Client: The target is RNA polymerase, sigma-24 subunit, RpoE, ECF subfamily, from Eubacteriales.

Target sequence: MKSREEHIEGYFFNDIGSFEEIVLKYRQNSINFARRYIKDREICEDIAQEAFATVFVHRDKYNPDMSFKTWLFSIIHNKCVDYIRKNKELQSFSIEDEAIAGGLFERLDTKIVLEQEIGRLKPNYRAIIQMVEYEGMTICEAAKVLGISEVHARVLNFRARKKLQAQLVKGGFEYE

Starting minibinder: SVDEFVEKEYGPAALKIYKEITGGESDFSLKNTRAMAAVAKKIADGEMKDDDFDEAVAREANQ

The predicted pose of the binder on its target:
């Protein structure tokens, strides 16, 4: 049987109050996931908002055999990919760079060091790390989000973790 | 055993990588086992380049 959370989301989703609870629950996760594709925080917030609107409009298409998070993240993934392709074809855009002064924060906050090293990976590597390591999604769920086979997702996750480990060792920091 | 099959068919270096890819799980279909083992063999041999990695993996996964 599906968890109570998944059952409620699939059963009560047509109700405005239940939708507001879903938005409150998943808004930050959605932004965090979009940030693995796009550096501009405001664009990620817009994509998350658009994804919630898409979920609401198409709520009758929700497949309860798929977790709601997997469905939501699939929508965000597609919007992020579409955004990147459109901006490559139309015009370059300004990318705000987040700089960490002198490396001082690296010694004071290991979270900042880890996020810098994740940021150096390709988007699909960043995305699968976010889904598996931070969002607690299974590799099967991550495969559905990315539109790839489970075999491909397992190999991708392996490679992403190895590349992250190698970058952290090169910087003198061990990742576990 | 699956491990014995992979080692015999693909070698011990490939088996090591295969086990990292699977996380030690063994409940995969024969098709998926062969696909992951083939990818593991190519990684062990240094045959997968960053530029074509996703394409090569997709090809092996569909065999």
């Amino acid at each position: 049987m599906k968890s109570r959370e998944e059952h409620i989301e699939g059963y009560f989703f047509n109700d405005i109050g239940s939708f507001e609870e879903i938005v409150l629950k998943y808004r930050q996760n959605s932004i965090n996931f979009a940030r693995r594709y796009i550096k501009d925080r405001e664009i990620c917030e817009d994509i998350a908002q658009e994804a919630f609107a898409t979920v609401f409009v198409h709520r009758d298409k929700y497949n309860p055999d798929m977790s709601f998070k997997t469905w939501l993240f699939s929508i965000i993934h597609n919007k992020c990919v579409d955004y990147i392709r459109k901006n490559k074809e139309l015009q370059s855009f300004s990318i705000e760079d987040e700089a960490i002064a002198g490396g001082l924060f690296e010694r004071l906050d290991t979270k900042i060091v880890l996020e810098q090293e994740i940021g150096r990976l390709k988007p699909n590597y960043r995305a699968i790390i976010q889904m598996v390591e931070y969002e607690g999604m299974t590799i099967c769920e991550a495969a559905k989000v990315l539109g790839i086979s489970e075999v491909h997702a397992r190999v991708l996750n392996f490679r992403a973790r190895k590349k992250l480990q190698a970058q952290l060792v090169k910087g003198g920091f061990e990742y576990e | 055993s699956v491990d014995e099959f992979v080692e015999k068919e693909y070698g011990p270096a490939a088996l090591k990588i295969y086990k990292e890819i699977t996380g030690g799980e063994s409940d995969f279909s024969l098709k998926n086992t062969r696909a992951m083992a083939a990818v593991a063999k190519k990684i062990a041999d240094g045959e997968m380049k960053d530029d074509d990695f996703d394409e090569a993996v997709a090809r092996e996964a569909n065999q």

Consultant: All structures and binding effects discussed here are computed predictions, not laboratory measurements.

Client: What does D50S+F53W do? Binder D50 forms salt bridges with target R159 and K163, and binder F53 rests against target V155 and R159.

Consultant: It scores far below the starting design, which remains the parent. The model cannot place the variant reliably. Serine gives up the charge and tryptophan needs more room, so either could be responsible.

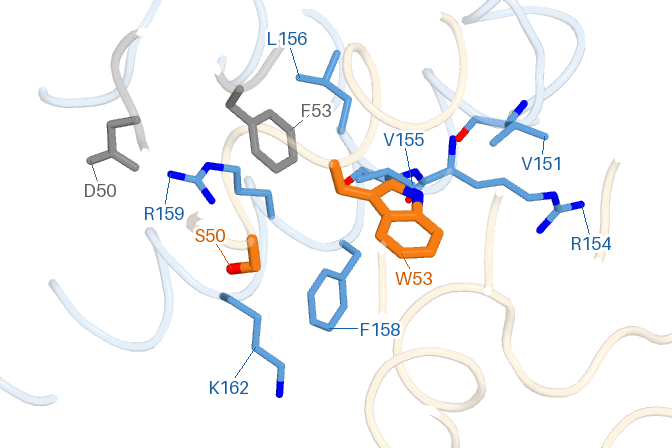
D50S+F53W overlaid on the parent's pose near target V155 and R159, with old side chains gray, new ones orange and target residues blue. Only one of the repeated predictions is pictured each time, with dashes for its possible hydrogen bonds; the description keeps to bonds found in a majority of the models.

Client: And E25L+I43V? The binder's loop residue E25 pairs with target R154, while I43 just grazes target F158.

Consultant: Computed binding goes down sharply, and no dependable pose emerges. Leucine cannot balance arginine's positive charge, a plausible cause, although the shorter valine may contribute.

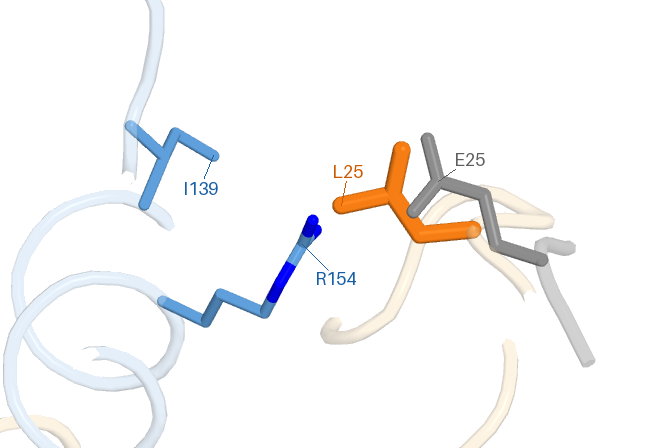
E25L overlaid on the parent's pose beside target I139 and R154.

Client: In the binder, F28 lies against target R154, and N32 against target V151. What about F28Y+N32F?

Consultant: That variant is much less likely to bind, by the model, and its placement is uncertain. Both replacements add bulk, which may crowd this patch.

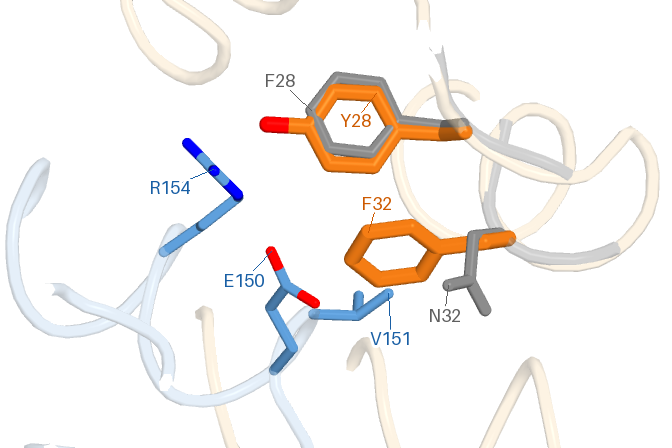
F28Y+N32F overlaid on the parent's pose near target E150, V151 and R154.

Client: How does E4S+I21A+S26D fare? Binder I21 touches target R154, V155 and F158; E4 and S26 have no lasting contacts.

Consultant: It scores well below the parent, without a trustworthy pose. Alanine probably leaves a gap where isoleucine covers a nonpolar surface, but the other replacements could matter too.

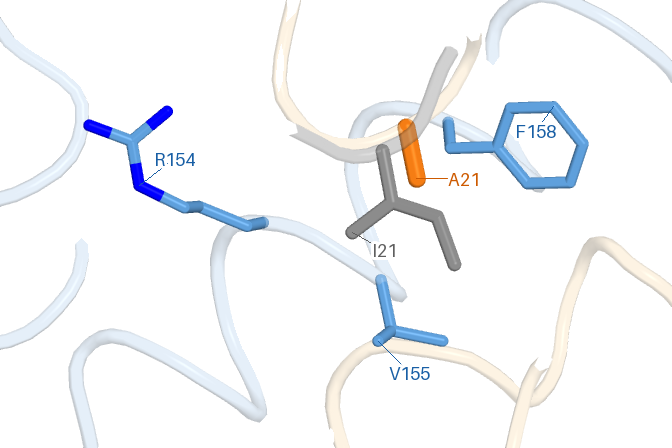
I21A overlaid on the parent's pose facing target R154, V155 and F158.

Client: What of E20W+F28Y? Binder E20 leans on target F158 and pairs with K162, and F28 meets target R154.

Consultant: Computed binding drops steeply, with no settled binding position. Tryptophan cannot form a salt bridge, which may hurt, though its effect is inseparable from the tyrosine's.

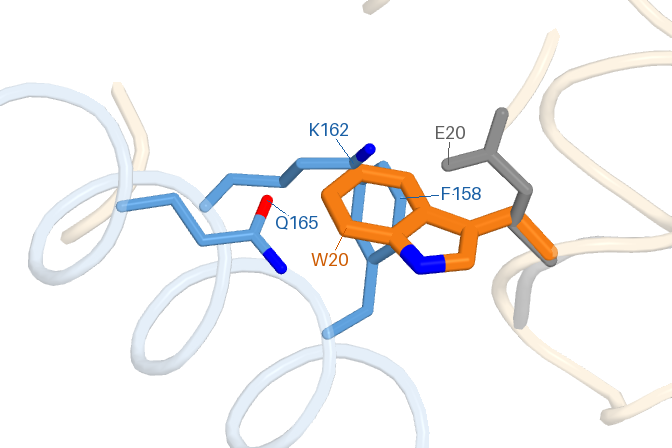
E20W overlaid on the parent's pose near target F158, K162 and Q165.

Client: Consider M36I+A58N. Binder M36 contacts target V151, and A58 makes no consistent contact.

Consultant: The variant scores below the parent. I36 still meets V151, and N58 brushes target S149 and H152. These contacts don't explain the decline, though branched isoleucine may fit less comfortably than flexible methionine.

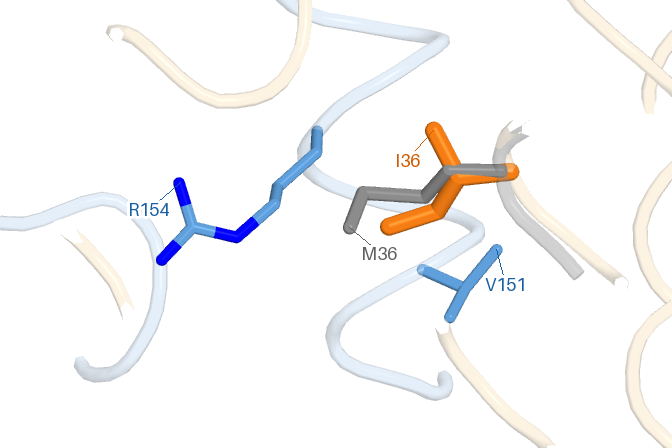
M36I beside target V151 and R154.

Client: And E25D+F28Y+V57F? Binder E25 and F28 both engage target R154, while V57 sits against target H152 and V155.

Consultant: By the model, it is less likely to bind. The pose shifts: Y28 lies against target V151, R154 and V155, and F57 against V151 and H152, while the shorter D25 hardly reaches R154. Binder I17 and E20 leave target F158, and E20 loses K162. New contacts elsewhere apparently fail to compensate.

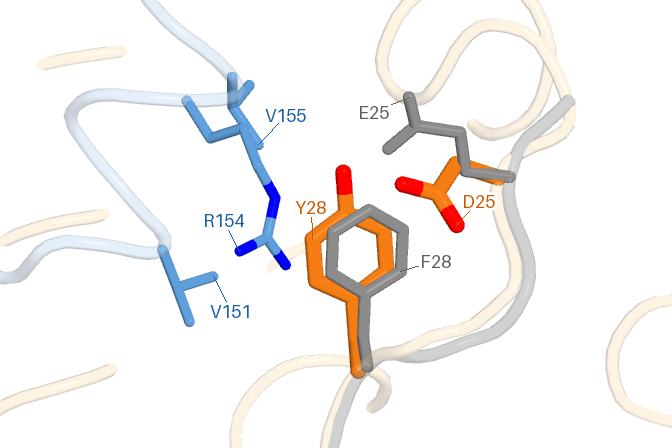
E25D+F28Y near target V151, R154 and V155, with the old binder overlaid on the new pose.

Client: What happens with N32Q+D50N+F53D? Binder N32 touches target V151, D50 pairs with R159 and K163, and F53 covers V155 and R159.

Consultant: It scores about level with the parent, which is retained. Q32 keeps V151, N50 makes a backbone hydrogen bond with R159, and D53 has no stable contact. New hydrogen bonds, from binder T22 to target R154 and binder D51 to target Y125, may offset the losses. So neither D50's charge nor F53's ring appears indispensable.

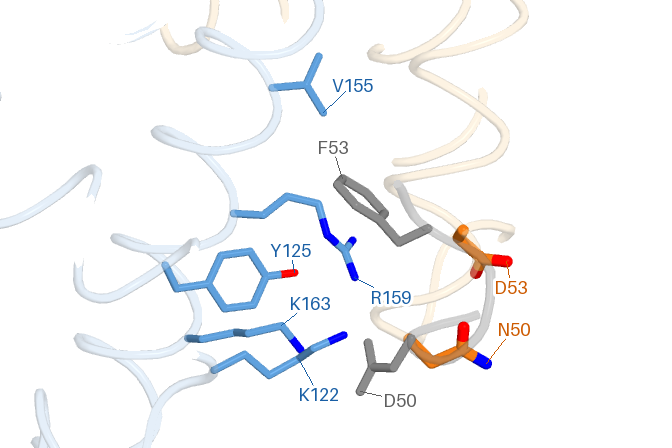
D50N+F53D with target K122, Y125, V155, R159 and K163.

Client: How about A35E+E60D? Binder A35 only skims target V151, and E60 has no regular partner.

Consultant: Computed binding goes up substantially, and this becomes the parent. E35 rests on V151. D60 nestles against target I148 and H152, hydrogen bonding to H152 and to both the side chain and backbone of S149. Binder D54 moves from H152 to a salt bridge with target K122 and a hydrogen bond with Y125. The shorter acid at 60 plausibly seats the binder's fourth helix better, though E35 may share the credit.

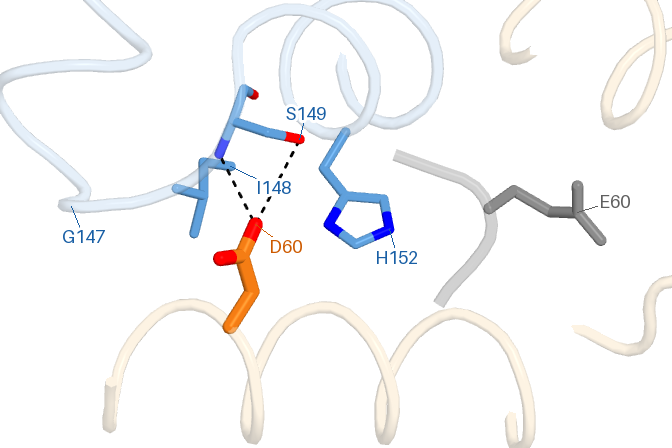
E60D near target I148, S149 and H152, with the old binder overlaid on the new pose.

Client: On that parent, what does S26D+M48F do? Binder S26 has no steady partner, and the loop residue M48 lies against target R159.

Consultant: It scores far below the parent. F48 reaches target V155 as well as R159, and D26 stays unengaged. However, binder D54 loses target Y125, and D60 loses its bond to the S149 backbone. Disturbing those polar contacts may outweigh the added packing.

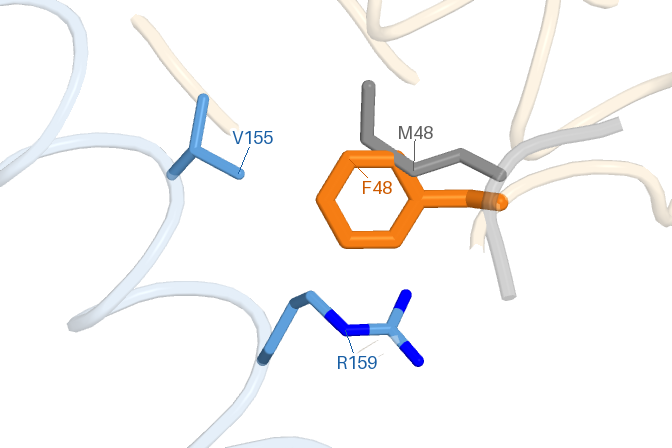
M48F beside target V155 and R159.

Client: And T33V+M48F+K49S? Binder T33 makes no sustained contact, M48 meets target R159, and K49 lightly touches it.

Consultant: This one is more likely to bind, by the model, and is carried forward as the parent. F48 again spans V155 and R159, and binder M36 gains target R154, while V33 and S49 make no firm contact. Removing a lysine near R159 may ease repulsion. Since M48F appears in both a loss and a gain, its companions seem to matter.

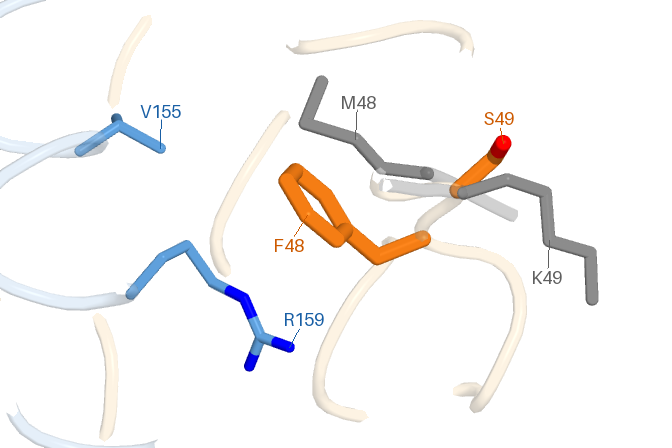
M48F+K49S beside target V155 and R159.

Client: What about F53Y+D54E+A61Q? Binder F53 now touches target H152, V155 and L156. D54 holds K122 and Y125, and A61 grazes target residues 146 to 148.

Consultant: Computed binding goes down a long way. Y53 and Q61 add hydrogen bonds to the target backbone at H152 and G147, but E54 keeps only K122. Binder F48 also loses V155, and D60 loses I148. The larger side chains probably disturb a close fit, despite the new bonds.

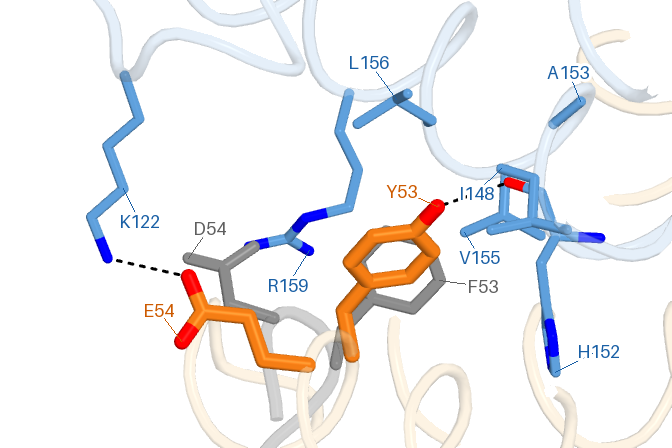
F53Y+D54E near target K122, H152, V155, L156 and R159.

Client: How does I21L+E35S compare? Binder I21 covers target R154, V155 and F158, and E35 sits on V151.

Consultant: It is much less likely to bind, by the model. L21 keeps V155 and F158, with a backbone hydrogen bond replacing its packing on R154, and S35 still touches V151. Binder N32, M36 and F48 each lose a contact, suggesting that small shape changes here loosen the neighboring fit.

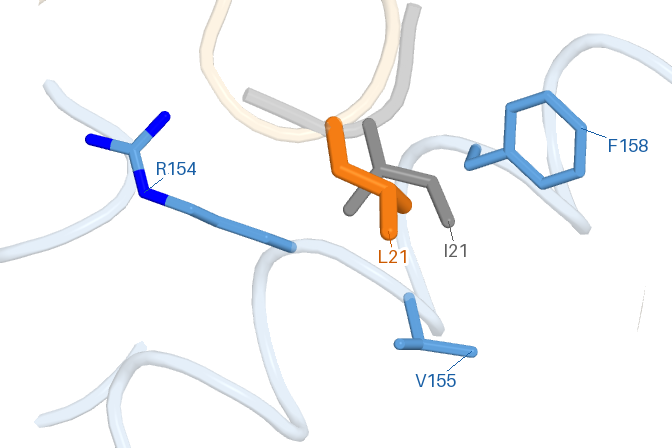
I21L facing target R154, V155 and F158.

Client: And E25K+E35R? Binder E25 has its salt bridge to target R154, and E35 rests on V151.

Consultant: The variant scores far below the parent. R35 keeps V151, but K25 puts a positive charge beside R154, and binder M36 loses that arginine. Repulsion is a likely contributor, as two acids become bases against a positively charged site.

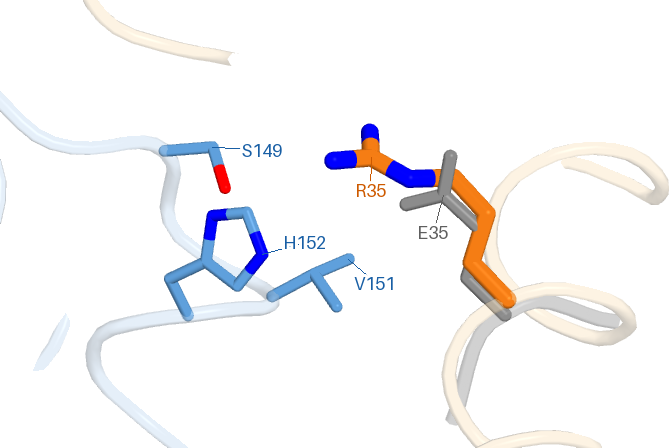
E35R near target S149, V151 and H152.

Client: What does I17L+F28Y+M36F give? Binder I17 touches target F158, F28 touches R154, and M36 touches V151 and R154.

Consultant: A large fall in computed binding. All three keep their partners, and Y28 adds a hydrogen bond to R154. Yet binder I43 leaves F158, and F48 stops packing against V155 and R159. Extra bulk may displace these neighbors, though no single replacement can be blamed.

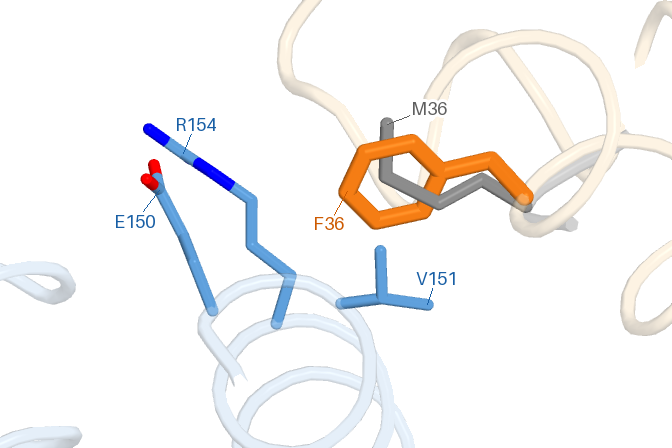
M36F beside target E150, V151 and R154.

Client: What about M36E+D54Y? Binder M36 lies across target V151 and R154, while D54 engages K122 and Y125.

Consultant: By the model, it is far less likely to bind, and no credible pose is found. Glutamate puts a charge beside nonpolar V151, and tyrosine forfeits the salt bridge to K122. Either could be costly.

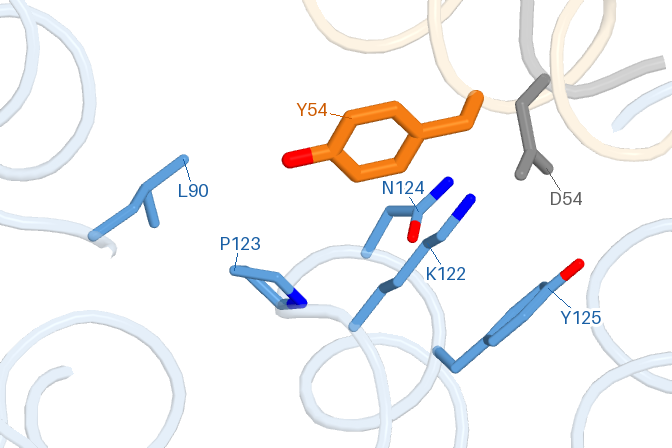
D54Y near target K122, P123, N124 and Y125.

Client: And I17W+A56L+D60S? Binder I17 rests on target F158, A56 scarcely reaches H152, and D60 engages I148, S149 and H152.

Consultant: It scores well below the parent. W17 keeps F158, and L56 settles against H152. S60 retains most of the aspartate's contacts but loses the hydrogen bond to the S149 side chain. Binder I21, M36 and V57 each lose a contact too, so added bulk may matter alongside the missing acid.

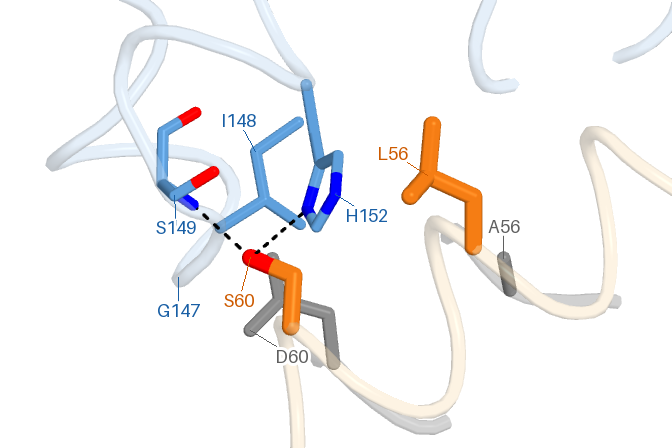
A56L+D60S near target G147, I148, S149 and H152.

Client: Which design comes out best overall?

Consultant: The one combining A35E+E60D with T33V+M48F+K49S. It scores far above the starting design, and its interface is predicted with confidence.

Final sequence: SVDEFVEKEYGPAALKIYKEITGGESDFSLKNVREMAAVAKKIADGEFSDDDFDEAVARDANQ

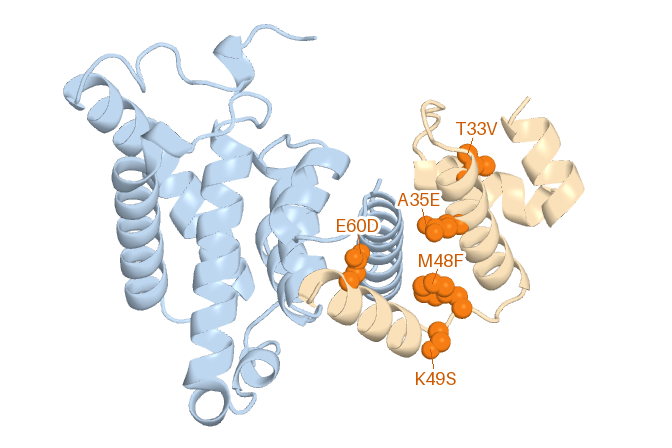
The final complex, with the target pale blue, the binder pale orange and side chains that differ from the start as orange spheres.

Client: So what does this target want from a binder?

Consultant: The predictions favor nonpolar cover for the target's helical face around V151, V155 and F158, supplied by binder I17, I21, M36, V39, I43, F48 and F53. Nearby, F28 lies against target R154, N32 and E35 against V151, and V57 against I148 and H152.

They also favor acids around that face: binder E20 for target K162, E25 for R154, D50 for R159 and K163, D54 for K122 and Y125, and D60 for S149 and H152. Length appears to matter, with glutamate preferred at 25 and aspartate at 54 and 60. D50 and F53 look negotiable, since one variant replaces both without a clear penalty.

The predictions argue against positive charge near target R154, shrinking binder I21, and larger rings at binder positions 17, 28 and 36. Because replacements come in groups, these preferences are inferences, but preserving the fit across the site generally fares better than gaining a bond at its neighbors' expense.